# A helical minibinder against a Pseudovibrio DUF1330 protein

The starting design is an 88-residue minibinder that lays its third and fourth helices against a mostly helical face of the target, a DUF1330 domain-containing protein from Pseudovibrio. All structures and binding outcomes here come from computer prediction, and none has been measured in an experiment.

Target sequence: MPKAYWVARVNIKDPDIYRFYMEAAPSVLRKHTGRILARGDKAEQLEGQEYHRHVIVEFDSMEDALNCYHSPEYQTAREFRNGIADVETVIVEGVD

Starting design: SEEIEKVEGMSLEELKELLEKLIKKVEEAQKKAKDDEKSRILIDFLNKAADTIRDHLNSMSGEDGDEDELDELKDLLKVIIRIMQALQ

Here is the predicted structure of the unmutated complex.
């Protein structure tokens, strides 16, 4: 079964509030087989709209990644960033 | 803080008791909260997180649920406590 990759790009408007999201989200990701592969501010923008923070999370399957995103716990954690960060999130199936 | 660290070791029953206490404190904080955008965002989260945790704890049977599921709920409870401290 192919892995899935949750790819997020973030511009944070309120770092103090966004920090609560960063505290709540990891255990939700882990419950649904999520592993953080990349996270941070050190990135080189080559083309397109600039974002300051990038996150890549690997999941065991597309289903696991989707179940994580739609879980009540993730949606609760997501509320911390609603309106205080610009976030683009996509889940893409890996090769193989 | 010591209060947040105590959450790590709590049983399902202890977590249910803690949640009831926190819900009452959230209600008090809502009455005293500043009328600004940041406070509204934090209060909205507190109410939603408390509801999510309550629904999950009530659906669990047995002594302790899945370890990952409990960790998830404990992390949300810790965040509630930290927000409550920040609102004071």
């Amino acid at each position: 079964m192919p892995k899935a990759y949750w790819v997020a790009r973030v511009n944070i408007k309120d770092p103090d509030i966004y920090r609560f999201y960063m505290e709540a989200a990891p255990s939700v990701l882990r419950k649904h087989t999520g592993r953080i592969l990349a996270r941070g501010d050190k990135a080189e923008q080559l083309e397109g709209q600039e974002y300051h923070r990038h996150v890549i999370v690997e999941f065991d399957s597309m289903e696991d990644a989707l179940n994580c995103y739609h879980s009540p716990e993730y949606q609760t954690a997501r509320e911390f960033r609603n309106g205080i960060a610009d976030v683009e999130t996509v889940i893409v199936e890996g090769v193989d | 803080s010591e209060e947040i660290e105590k959450v790590e070791g709590m049983s399902l029953e202890e977590l249910k008791e803690l949640l009831e206490k926190l819900i009452k404190k959230v209600e008090e904080a809502q009455k005293k909260a500043k009328d600004d955008e940041k406070s509204r965002i934090l209060i909205d989260f507190l109410n939603k997180a408390a509801d999510t945790i309550r629904d999950h704890l009530n659906s669990m049977s047995g002594e302790d649920g899945d370890e990952d599921e409990l960790d998830e709920l404990k992390d949300l409870l810790k965040v509630i406590i930290r927000i409550m401290q920040a609102l004071q």

On helix 3, the binder's K38 and I41 rest on target I17, L42 on target F20, and F45 on target T76 and F80. Farther along, binder T52 and H56 hydrogen-bond to target T76 and E73, respectively. On helix 4, binder V79 and I83 lie against target F20 and F80, while binder E72 and R82 form salt bridges with target K31 and E23.

Each mutant carries edits to the binder and is compared with the working design, meaning the best design so far.

## Around the target's E73

What happens when H56, on helix 3, is edited by H56V?

Prediction: Binding is weaker, and the starting design stays. The histidine lies against target E73 and hydrogen-bonds to it, whereas the valine mutant cannot be placed reliably on the target. Valine has no side-chain donor, so the design as it stands may depend on that bond.

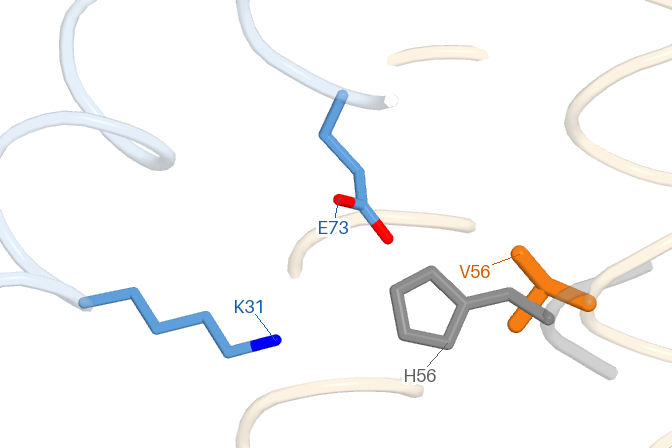
H56V near target K31 and E73, with the old side chain gray, the new one orange and target residues blue. Only one of the repeated predictions is pictured each time, with dashes for its possible hydrogen bonds; the discussion ignores those that don't recur across predictions.

How does A50G/E72V/R82K compare?

Prediction: It is expected to be a stronger binder and becomes the working design. Binder E72 pairs with target K31 but also sits near the like-charged target E73. Valine gives up both charge interactions and nestles against target S27, V28, K31 and E73. Binder K82 keeps the arginine's salt bridge to target E23 and no longer crowds the positive target R19. Position 50 has no lasting contact in either form. Less repulsion is a plausible reason for the gain, but no single edit can be credited.

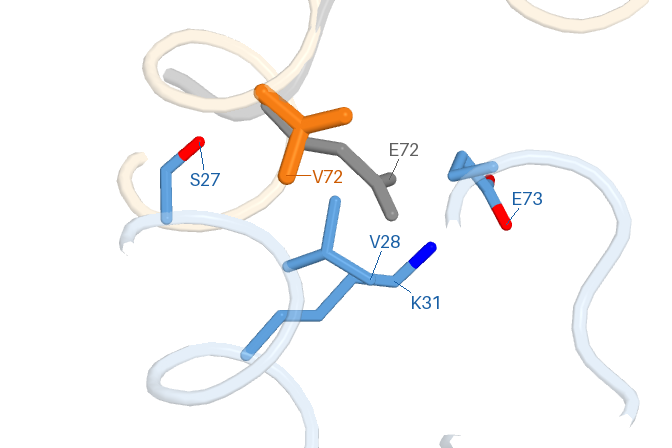
E72V with target S27, V28, K31 and E73.

## The aromatic patch and its flanks

What does V79A do in the middle of the helix 4 contact?

Prediction: The edit is expected to reduce affinity sharply and is dropped. Valine presses on the rings of target F20 and F80, while the alanine mutant has no dependable bound arrangement. A lone methyl group probably leaves too much of this nonpolar surface uncovered.

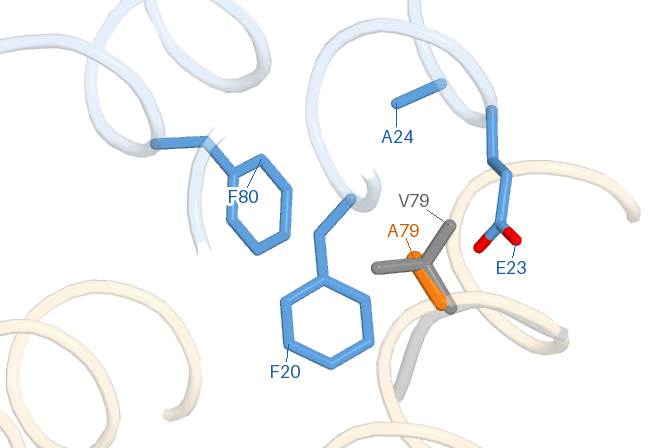
V79A with target F20, E23, A24 and F80.

What follows from K38L/A49G/I83A, which spans both helices?

Prediction: Binding is much weaker, so none of these edits is kept. In the working design, binder K38 pairs with target D14 and leans on target I17, A49 grazes target T76, and I83 covers target F20 and F80. The mutant's position on the target is uncertain. Lost charge, lost nonpolar bulk and a helix loosened by glycine could each contribute.

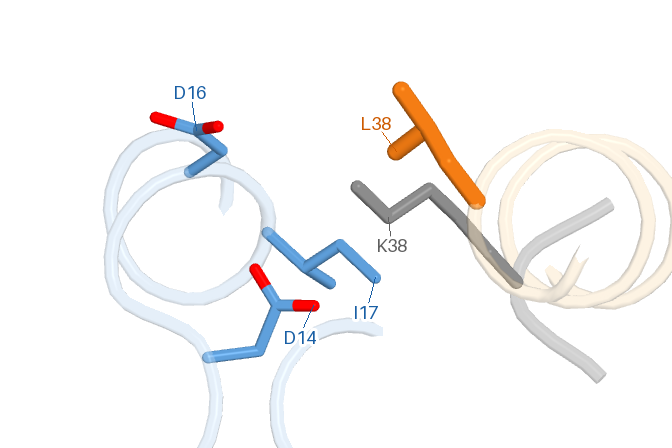
K38L with target D14, D16 and I17.

How does the site respond to V79T?

Prediction: This is expected to be a far weaker binder, and V79 stays. Threonine has nearly the shape of valine, with a hydroxyl replacing one methyl. It only skims target F20, A24 and F80, and binder T52 loses touch with target P72. Taken with the alanine result, this suggests that position 79 needs both bulk and nonpolar character.

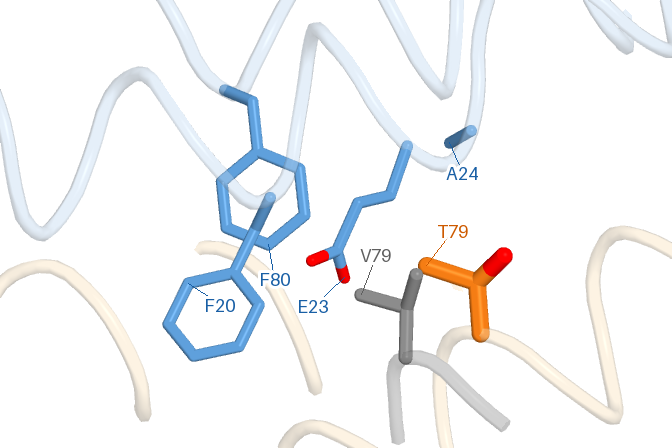
V79T with target F20, E23, A24 and F80.

What is the effect of V72K, earlier in helix 4?

Prediction: Affinity is expected to fall steeply, so valine remains. Its contacts with target S27, V28, K31 and E73 give way to a complex too uncertain to interpret. Lysine could in principle pair with target E73, but target K31 is also close. With opposite charges on either side, this spot may suit a compact, neutral residue best.

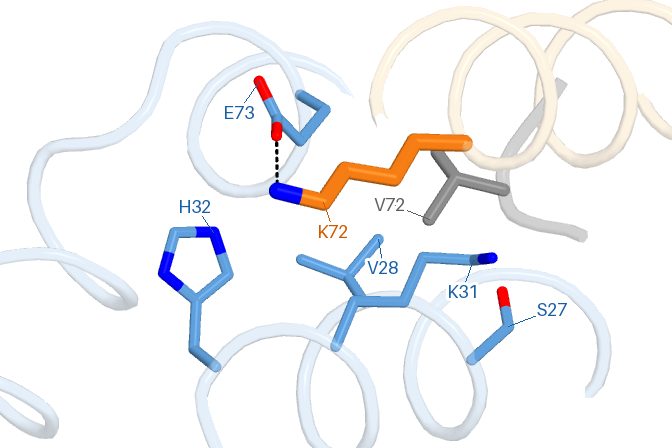
V72K with target S27, V28, K31, H32 and E73.

What about D75A, one turn along the same helix?

Prediction: Binding is essentially unchanged, and the working design keeps D75. The aspartate hydrogen-bonds to target S27, while alanine just brushes target E23 and S27. Binder L42 and K48 also lose contact with target F80 and T76, respectively. The hydrogen bond seems to add little, perhaps because water serves about as well.

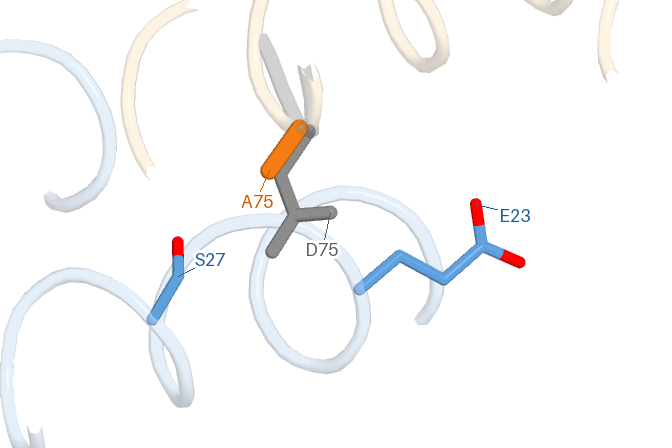
D75A with target E23 and S27.

## Nonpolar side chains on both helices

How does I41S, on helix 3, fare?

Prediction: It is expected to reduce affinity and is set aside. Isoleucine rests on target I17, but the small, polar serine finds no regular partner. Binder L42 also comes away from target F20 and F80, and K48 from target T76. The isoleucine probably helps seat this whole stretch of helix.

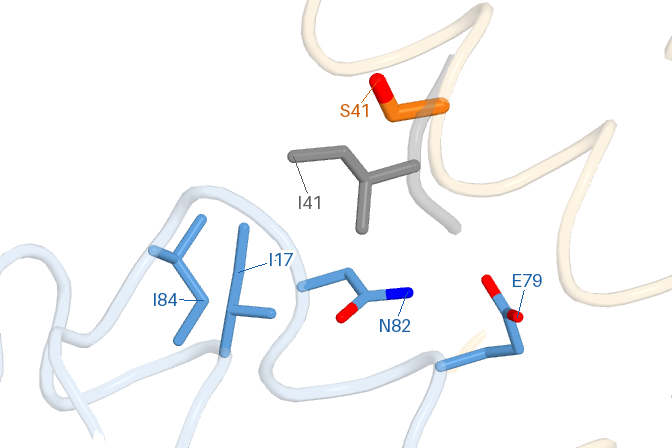
I41S with target I17, E79, N82 and I84.

What comes of combining F45I/D68N/V79A?

Prediction: Binding is far weaker, and the working design stands. Beforehand, binder F45 meets target T76 and F80, D68 meets target K31, and V79 meets target F20 and F80. Afterward, no trustworthy placement emerges. V79A alone already causes a large predicted loss, so this mutant says little about the other two edits.

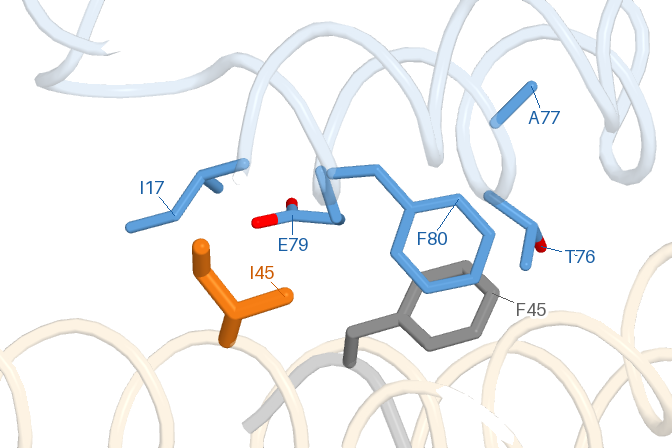
F45I with target I17, T76, A77, E79 and F80.

What changes with L42V?

Prediction: A weaker binder is expected, so L42 stays. Leucine reaches target F20 and F80, whereas valine, one carbon shorter, makes no consistent contact. Binder E69 gains a contact with target K31, but K48 and T52 lose theirs with target T76 and E73. Both side chains are nonpolar, which points to reach, or to valine's poorer fit in helices.

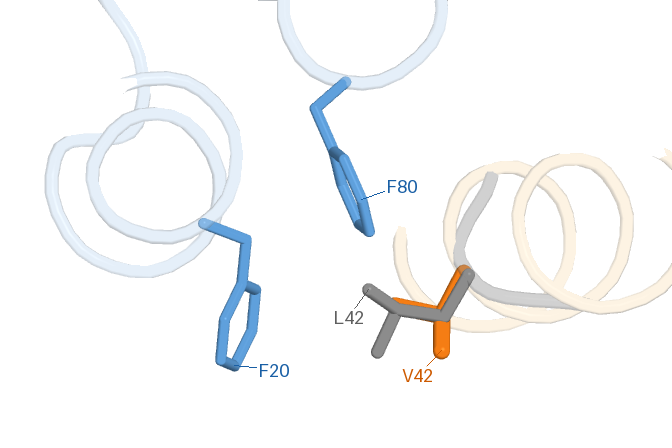
L42V with target F20 and F80.

What does K82V do near the end of helix 4?

Prediction: Binding is weaker, and lysine is retained. Valine trades the salt bridge with target E23 for contact with target F20, and binder L42 slips off target F80. At this edge of the aromatic patch, a charge pair appears to be worth more than a little extra nonpolar contact.

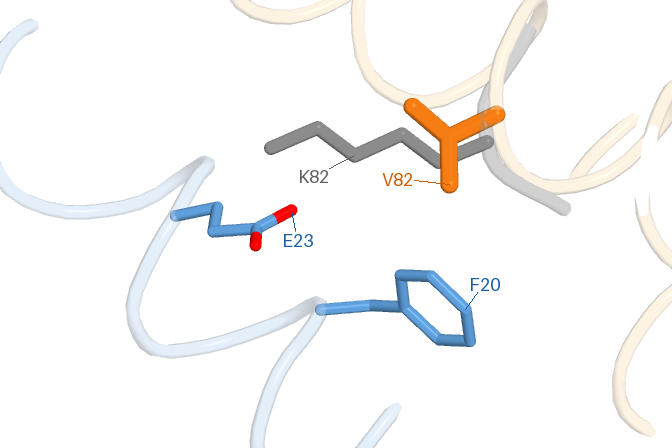
K82V with target F20 and E23.

And its neighbor, with I83N?

Prediction: The edit is expected to lower affinity greatly and is not adopted. Isoleucine sits on target F20 and F80, while the asparagine mutant settles into no convincing complex. An amide there would likely shed water without finding good hydrogen-bond partners, echoing the result for threonine at binder position 79.

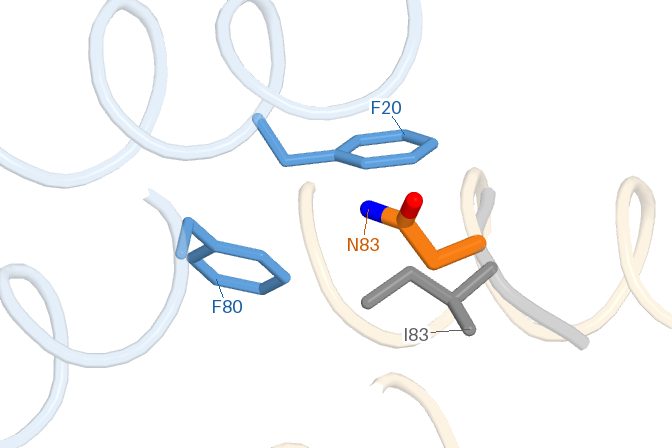
I83N with target F20 and F80, the mutant overlaid on the working design's pose.

What does F45I do by itself?

Prediction: It is expected to enhance affinity greatly and joins the working design. Phenylalanine contacts target T76 and F80, whereas isoleucine contacts target E79 and F80. Nearby, binder K38 gains a salt bridge with target D16, I41 reaches target I84, and L42 moves from target F20 and F80 to I17. Binder K48 leaves target T76. The smaller, still nonpolar side chain may let helix 3 settle more comfortably. Its earlier pairing with V79A probably masked this benefit.

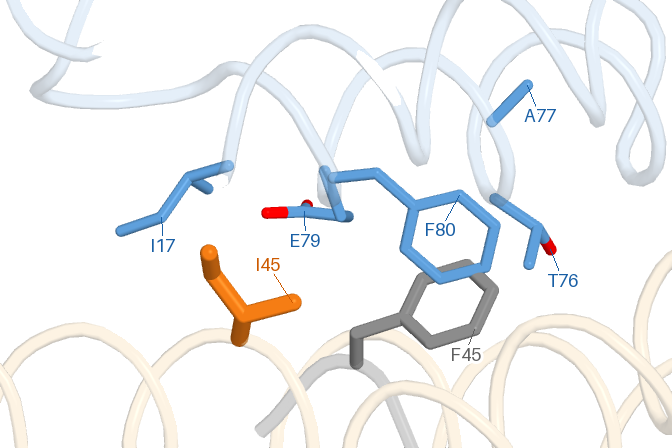
F45I with target I17, T76, A77, E79 and F80.

## The rim of the interface

How does the updated working design respond to L42M/K82L/A86V?

Prediction: Binding is much weaker, and the edits are discarded. Binder M42 touches target I17 as leucine does, and V86, like alanine, scarcely reaches target F20. Binder L82 stays on target F20 but cannot pair with target E23, and H56 loses its hydrogen bond to target E73. The missing salt bridge fits the K82V result, though the edits are not separated here.

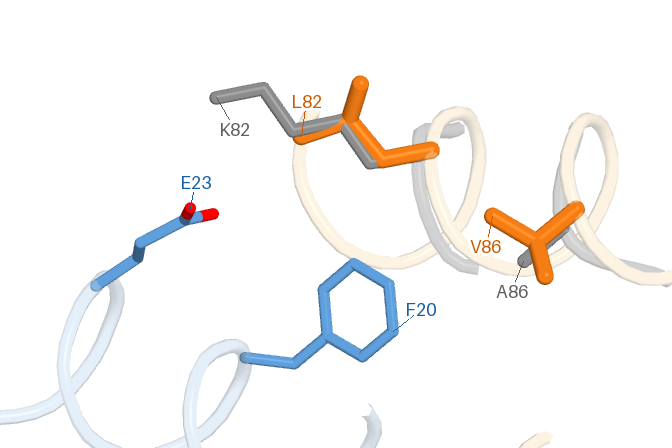
K82L and A86V with target F20 and E23.

What happens with K38F, early in helix 3?

Prediction: This mutant is expected to be a weaker binder, so K38 remains. Lysine pairs with target D14 and D16 and lies along target I17. With phenylalanine, the binder docks differently and the ring lands on target V28, E73 and T76. Swapping a charge for an exposed aromatic group may weaken the original arrangement while encouraging another.

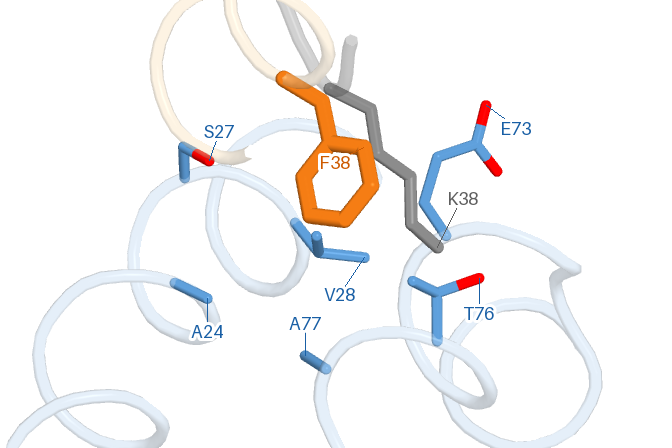
K38F with target A24, S27, V28, E73, T76 and A77, the old binder overlaid on the new pose.

What is the result of E69N/L76N/K82Y, all on helix 4?

Prediction: Affinity is expected to drop substantially, leaving the working design as it is. Binder N69 hydrogen-bonds to target K31 and removes a negative charge near target E73. However, L76 fits against target E73, T76 and A77, while N76 only grazes target A24, T76 and F80. Binder Y82 keeps target F20 but forfeits the salt bridge to target E23, and binder T52, H56 and V72 each lose an interaction. The edits at 76 and 82 are both plausible causes.

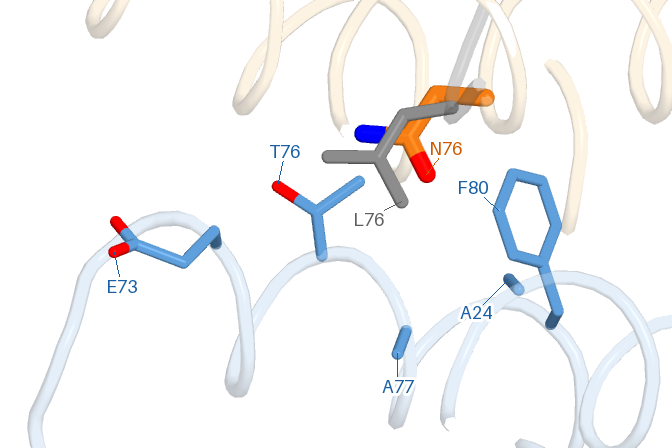
L76N with target A24, E73, T76, A77 and F80.

How does H56V fare in the current working design?

Prediction: Binding is stronger, and the edit is kept. Valine preserves the histidine's contacts with target P72 and E73, without the hydrogen bond. Binder T52 gains a hydrogen bond to target T76, D55 meets target P72, and D68 replaces E69 against target K31. The K38 salt bridge to target D16 and the T52 contact with target P72 disappear.

The same edit weakens predicted binding in the starting design. The intervening edits may have seated the helices so that the histidine's bond is dispensable, but the contacts do not show which edit matters.

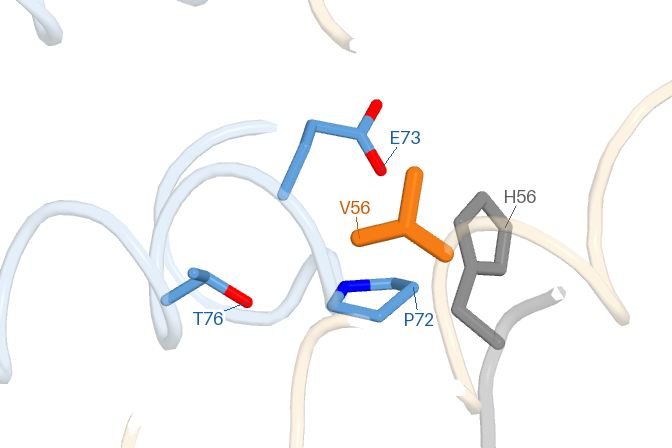
H56V with target P72, E73 and T76.

## What this target wants from a binder

The best design overall carries F45I/A50G/H56V/E72V/R82K. It is expected to be a far stronger binder than the start, and its interface is modelled with confidence.

Final design: SEEIEKVEGMSLEELKELLEKLIKKVEEAQKKAKDDEKSRILIDILNKAGDTIRDVLNSMSGEDGDEDELDVLKDLLKVIIKIMQALQ

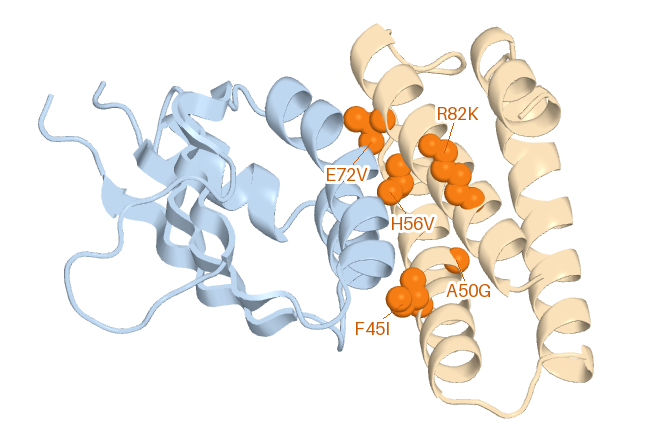
The whole final complex, with the target pale blue, the binder pale orange and side chains that differ from the start as orange spheres.

The predictions favor a nonpolar core over target F20 and F80. Binder V79 and I83 cover both rings, supported at F80 by binder I45, A49, L76 and I80. Position 45 does much better with isoleucine than with phenylalanine. Binder I41 and L42 extend the nonpolar surface to target I84 and I17. Avoid shrinking 41, 42 or 79, or placing polar groups at 79 or 83.

At the edges, the predictions favor lysine at binder 82, paired with target E23, and lysine over phenylalanine at binder 38, beside the target's I17, D14 and D16. Between target K31 and E73, they favor valine at binder 72 and strongly disfavor lysine, although the valine arrives only alongside other edits.

Hydrogen bonds vary in predicted value. The one from binder D75 to target S27 can go with little effect, and valine at binder 56, against target P72 and E73, beats histidine only once the other retained edits are in place.